Scientist: The target is a glutaredoxin domain-containing protein from Fusobacterium, possibly a single domain of it, and the binder is a 94-residue minibinder.

Target sequence: MPKMYGSMLCPDCVEAKEYFEKINYKYDFVNITESMANLKEFLHLRDTRKEFDEVRSFKYVGIPAILTDDNKIIIGDDVFKIK

Starting binder sequence: SKNLAREAKSLIEQIYDYAEQAISSELRRQILNLLRDFLKEVKEKATGEPVGDDEELDIDELAEAIAKDPEFFKLLTEFVETWKQLVEAEKAAQ

Structure prediction before any mutation:
């Protein structure tokens, strides 16, 4: 099951959730503002994956972020390219 | 060092400031809950003992412990940036 890292306190994450419901895309939500374990999981991914290079450079949070079952990372507005 | 401990205390104070700036009570609650969870983990590592849910946390003592642990210091810095951006995004959506 793909994972979406984010928080429903983030408007972009709310928009992504609504889009995924519309296209029936299934995922496990990792709420990074709910627990320290979830935040650490996300930050480890953000620190180690090259897909986050621009996010780290501009010092953005980098959410929503999708980790696919085939281990790809899709960030921000690119999540709307998922079909 | 004394400079890193002062900086850690300043970062903790910034998180309280962002909690006060949060418009929604849910965002404020999540900021403060995560800060408390972080500080409990710092104290538990420093003392080797579980920290009670109602136990008072000494910010000056914990800032010194954070200053001595690069992983905690890095994580605290990331908390500040994450909460700053979430509070700013909430304000912009208004």

Where do they meet?

Colleague: Binder helices 2 and 4 cover a site that combines the target's hydrophobic L9, M36, L43 and V61 with its polar T33 and charged K40, R46 and D47. All structures and binding effects here come from modelling and scoring interfaces, not from measurement.

Scientist: Call the best binder so far the parent sequence. What does the change E26D do to it?

Colleague: It is predicted to be neutral. On helix 2, glutamate and aspartate both only graze the target's L9, so shortening the side chain probably has little to disturb.

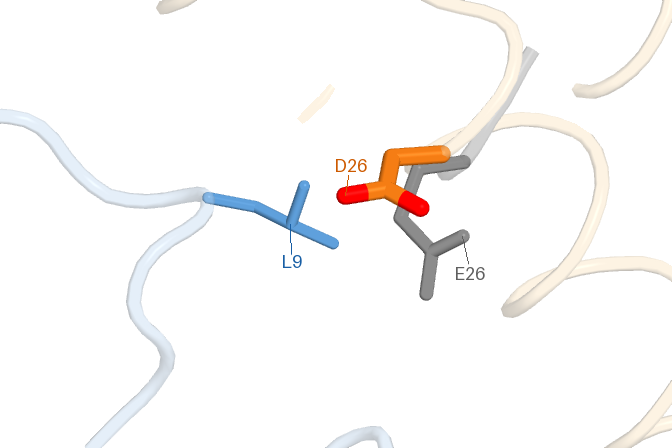
E26D beside target L9, with the old side chain in gray, the new one in orange and target residues in blue. Each close-up shows one of several predicted models, with close polar atoms joined by dashes; the text counts only contacts that most of the models share.

Scientist: And L75Y, on helix 4?

Colleague: Predicted affinity is about the same, so leucine stays. Leucine rests against the target's M36 and K40, whereas tyrosine meets K40 and L43. The larger ring seems to trade one partner for another without a net gain.

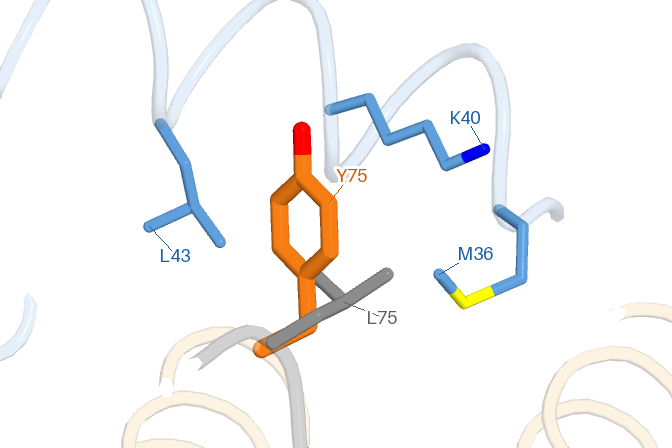
L75Y with target M36, K40 and L43.

Scientist: How does L34D fare?

Colleague: It underperforms in silico. This helix 2 leucine lies across the target's T33, S35 and M36, and the aspartate mutant cannot be placed reliably. A likely reason is that a charged group replaces nonpolar packing and is costly to shield from water.

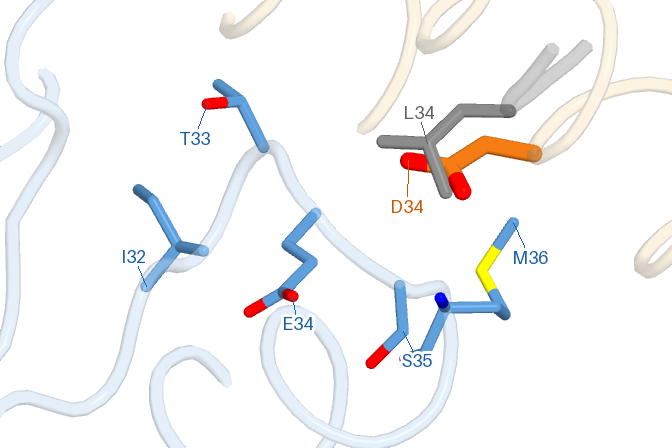
L34D with target I32, T33, E34, S35 and M36.

Scientist: What about E78D, on helix 4?

Colleague: That mutant is superior by the score and becomes the parent sequence. Both acids touch the target's L43, form a salt bridge with R46 and sit near the like charge of D47. The shorter side chain may fit between those charges more comfortably, but the unchanged contacts don't explain the gain.

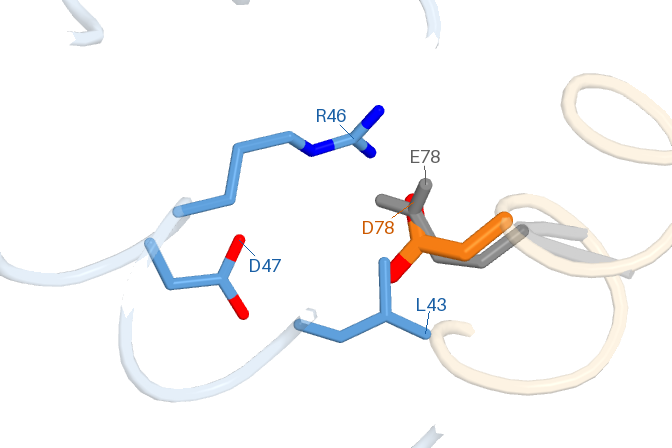
E78D with target L43, R46 and D47.

Scientist: With D78 in place, what does E81K do?

Colleague: Predicted affinity is lower. The helix 4 glutamate brushes the target's K59 and V61, while lysine brushes only V61. A positive charge near the target's K59 and R46 may be unfavorable, although E81 has no salt bridge to lose.

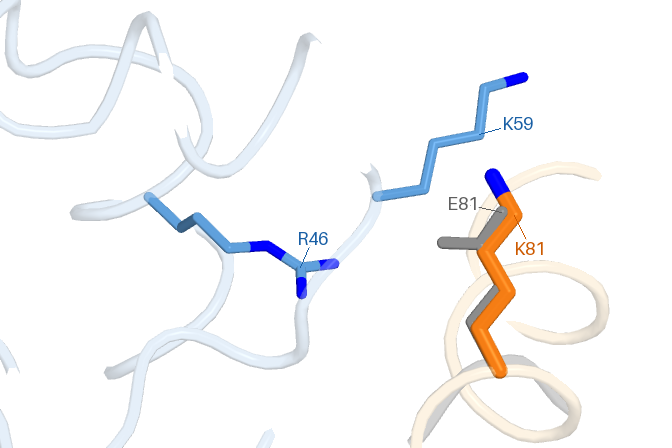
E81K with target R46 and K59.

Scientist: Back on helix 2, how does Q30L compare?

Colleague: It is predicted to be deleterious. Glutamine lies against the target's L9 and T33 and hydrogen-bonds to T33. The mutant's binding geometry is uncertain, but a leucine side chain cannot make that bond, which plausibly accounts for the loss.

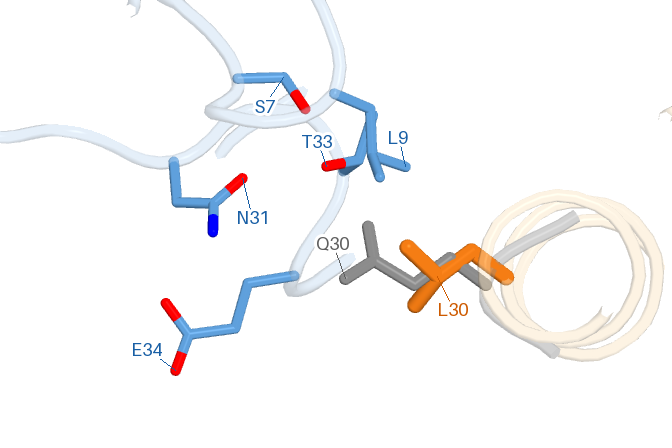
Q30L with target S7, L9, N31, T33 and E34.

Scientist: And D37E, further along that helix?

Colleague: It scores level with the parent sequence and isn't kept. Aspartate has no consistent partner, while the longer glutamate reaches the target's M36, touching it and hydrogen-bonding to its backbone. The cost of ordering a flexible side chain may offset those contacts.

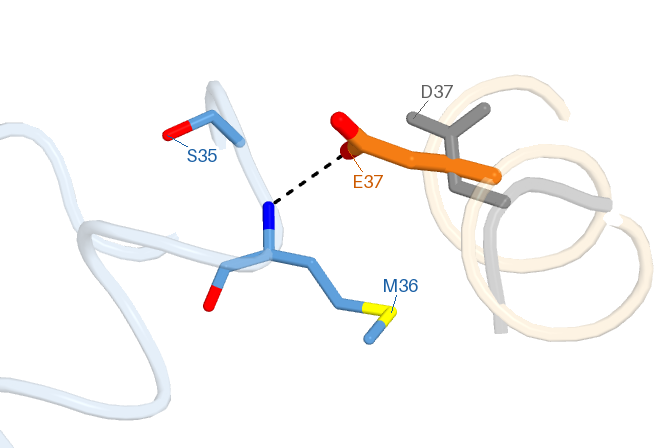
D37E with target S35 and M36.

Scientist: What happens with E41R?

Colleague: Predicted affinity is far lower. This helix 2 glutamate forms a salt bridge with the target's K40, and with arginine no dependable arrangement emerges. Reversing the charge probably turns an attraction into a repulsion.

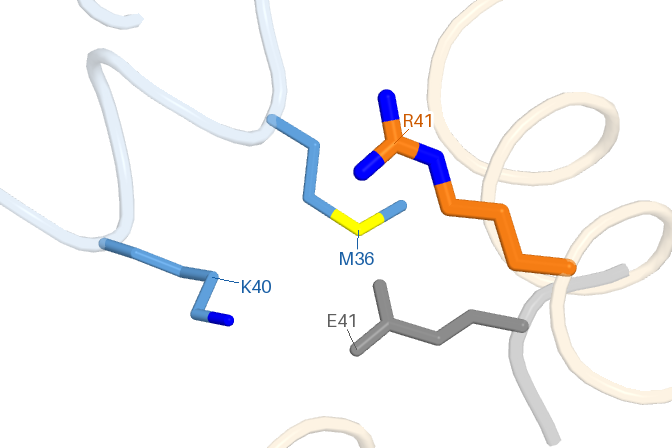
E41R with target M36 and K40.

Scientist: How about E49K?

Colleague: The change is neutral in silico, so the parent sequence stands. Position 49 lies in a binder loop, where neither residue keeps contact with the target. Its charge presumably has no partner to act on.

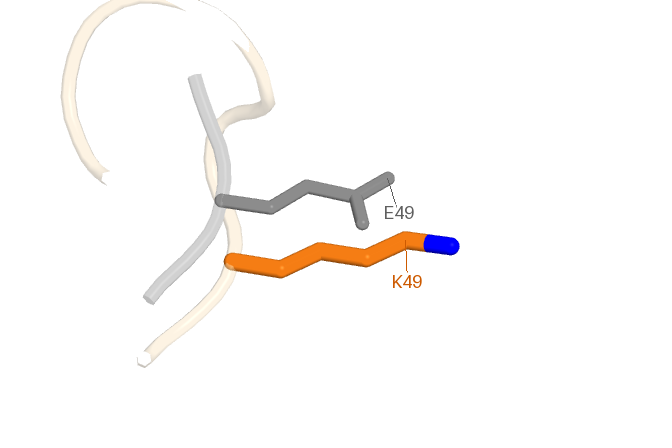
E49K, with no target residue close enough to be drawn.

Scientist: What does L86V do on helix 4?

Colleague: It is inferior by the score. In the parent sequence, leucine reaches the target's C10, while the mutant's placement is unresolved. Valine is shorter and less favorable in a helix, and either property could contribute.

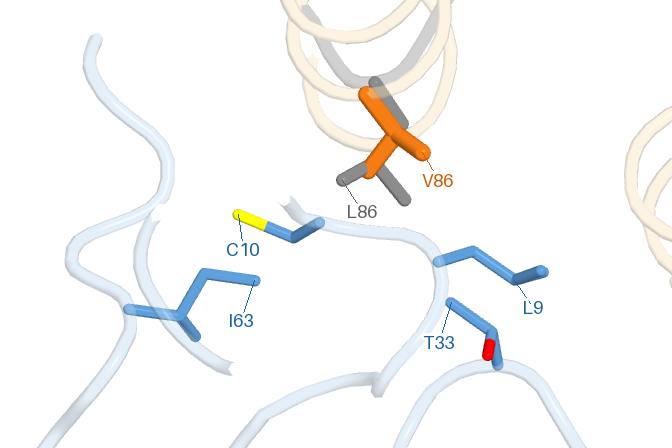
L86V with target L9, C10, T33 and I63.

Scientist: And T82G, one turn earlier?

Colleague: It underperforms in silico by a wide margin. Threonine sits against the target's V61, and the glycine mutant yields no trustworthy model of the complex. Removing the side chain likely leaves a gap at the interface and may also loosen helix 4.

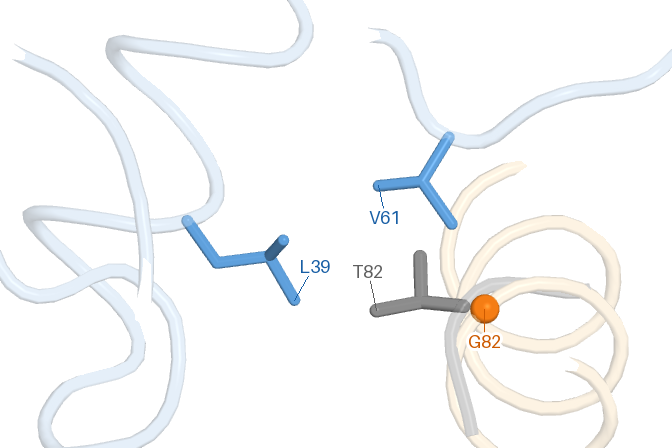
T82G with target L39 and V61.

Scientist: What about A93L, near the end of that helix?

Colleague: Predicted affinity is lower, so alanine stays. Leucine settles onto the target's P11, which alanine only skims, and binder F79 gains contact with target M36. However, binder L86 loses target C10. The added bulk may shift the helix at the expense of more useful packing.

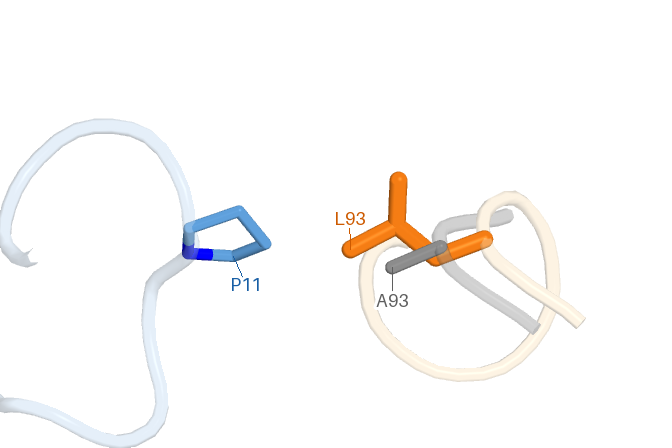
A93L with target P11.

Scientist: How does L27M, on helix 2, come out?

Colleague: It outperforms the parent sequence in silico and is carried forward. Methionine keeps leucine's contact with the target's L9. Elsewhere, binder W83 gains target L9 and binder F79 gains target M36, although binder D78 loses its salt bridge to target R46. The flexible methionine may let its neighbors settle more closely onto the hydrophobic surface.

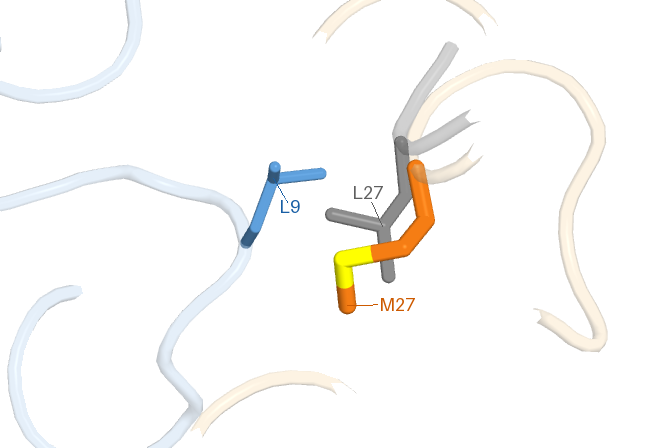
L27M with target L9.

Scientist: On that background, what does T82I do?

Colleague: Predicted affinity is much higher, and this becomes the parent sequence. Isoleucine meets the target's V61, as threonine does, and the salt bridge from binder D78 to target R46 returns. Both residues branch close to the backbone, but isoleucine is larger and has no hydroxyl. Together with the glycine result, that suggests this position rewards nonpolar bulk.

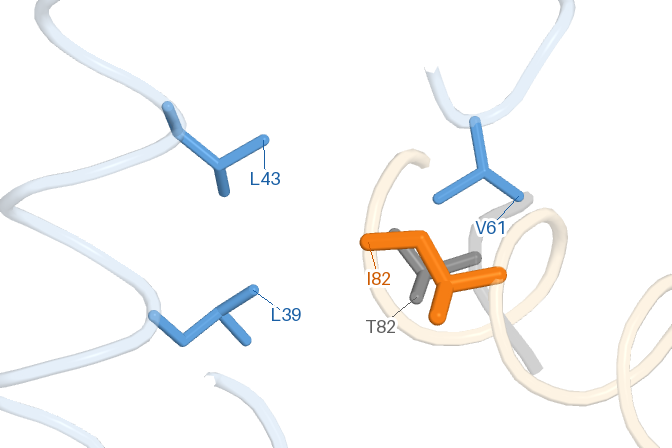
T82I with target L39, L43 and V61.

Scientist: What does L86V do now that M27 and I82 are present?

Colleague: It is predicted to be strongly deleterious. Leucine contacts the target's C10, whereas valine lies against L9 instead. Valine falls short in both backgrounds, which suggests that leucine's reach toward C10 matters and that touching L9 is no substitute.

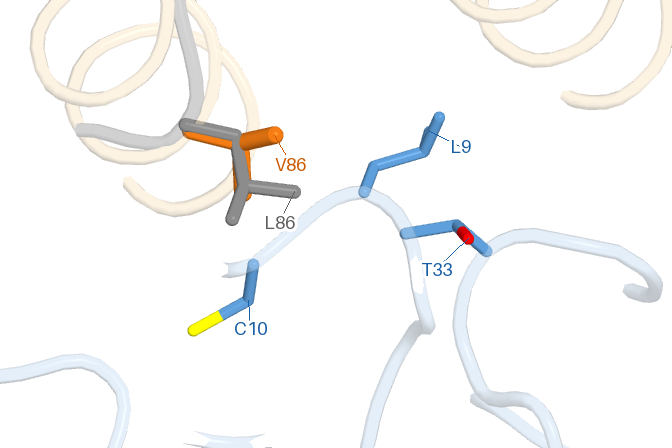
L86V with target L9, C10 and T33.

Scientist: And F79I, also on helix 4?

Colleague: It is predicted to be beneficial and joins the parent sequence. Phenylalanine touches the target's M36, while isoleucine touches both M36 and L39. Binder E41 also comes into contact with target M36. A compact branched side chain may fit this patch better than a flat ring.

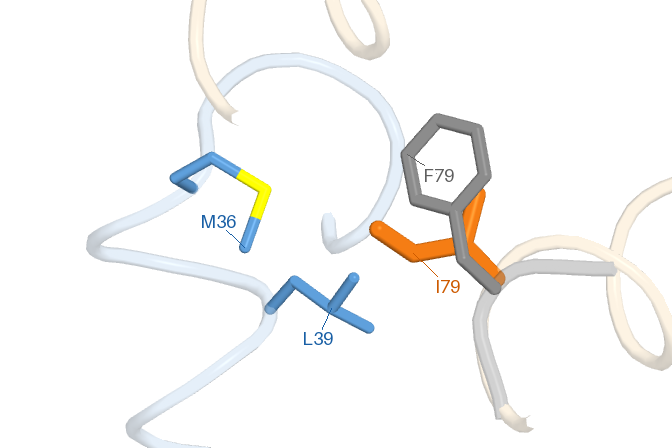
F79I with target M36 and L39.

Scientist: How does F38V compare, on helix 2?

Colleague: It is about equal by the score, and phenylalanine is retained. Either residue meets the target's M36. With valine, binder L75 gains target L39, but binder L34 loses target T33, and binder D37 and I79 both lose the contact they have with target M36 in this parent sequence. The contacts don't show why those losses cost so little.

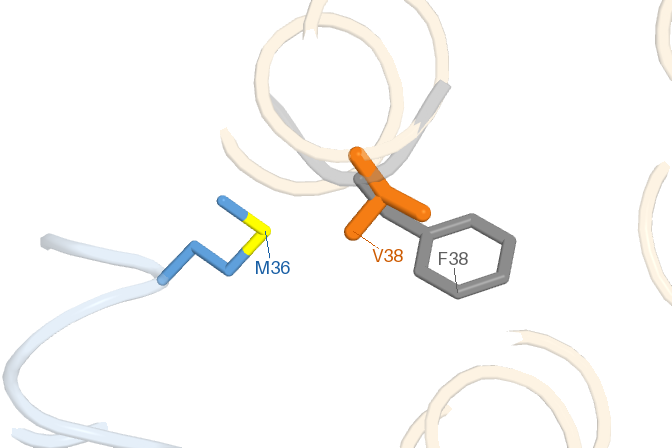
F38V with target M36.

Scientist: What about A89L, on helix 4?

Colleague: Predicted affinity is essentially unchanged, so the change isn't adopted. Leucine turns alanine's glancing contact with the target's P11 into fuller packing, while binder E41 loses its contact with target M36. The two effects may cancel.

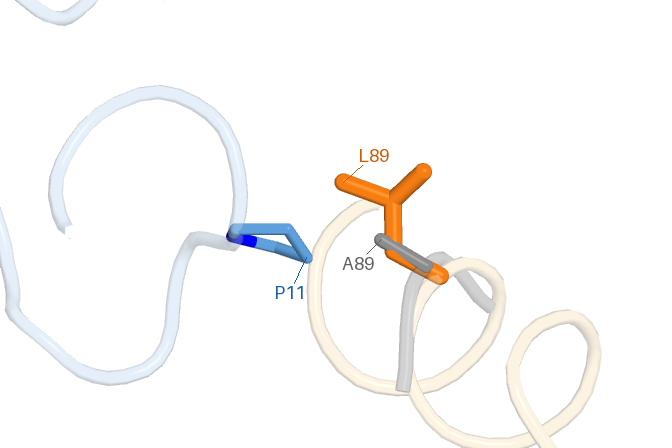
A89L with target P11.

Scientist: Which design ranks highest overall?

Colleague: The L27M/E78D/F79I/T82I mutant, whose predicted affinity is far higher than that of the starting binder and whose interface is modelled with confidence.

Its sequence is: SKNLAREAKSLIEQIYDYAEQAISSEMRRQILNLLRDFLKEVKEKATGEPVGDDEELDIDELAEAIAKDPEFFKLLTDIVEIWKQLVEAEKAAQ

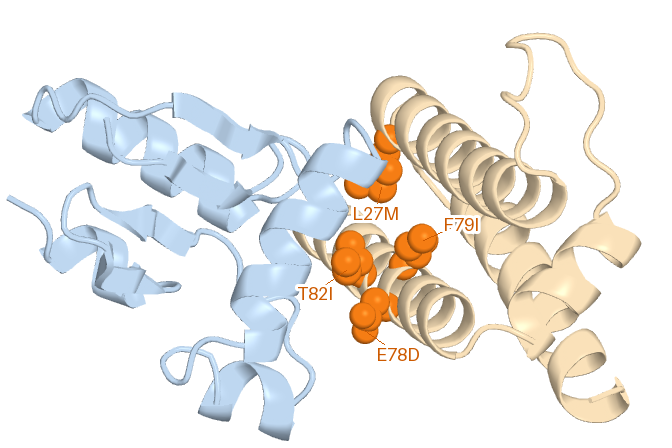
The whole final complex, with the target in pale blue, the binder in pale orange and the side chains that differ from the start as orange spheres.

Scientist: So what does this target want from a binder?

Colleague: The predictions favor well-fitted nonpolar side chains along both helices. On helix 4, that means isoleucine at 82 against the target's V61, isoleucine at 79 against its M36 and L39, and leucine at 86 reaching its C10. On helix 2, it means methionine at 27 on the target's L9 and leucine at 34 across its T33, S35 and M36. Binder positions 38 and 75 also contact the site, but tolerate valine and tyrosine respectively.

Around that packing, they favor matched polar partners: binder Q30 hydrogen-bonding to target T33, binder E41 pairing with target K40, and the shorter acid at binder 78 beside target R46. The model also has binder K74 paired with target D47, binder W83 on target L9 and T33, and binder Q85 bonded to the backbone of target K59 and V61, though no mutant tests those three.

The predictions argue against positive charge at binder positions 41 and 81, aspartate at 34, leucine at 30, and smaller side chains at 82 or 86. Extra contact alone is not enough, since reaching the target's P11 with leucine is predicted to be neutral from position 89 and deleterious from 93.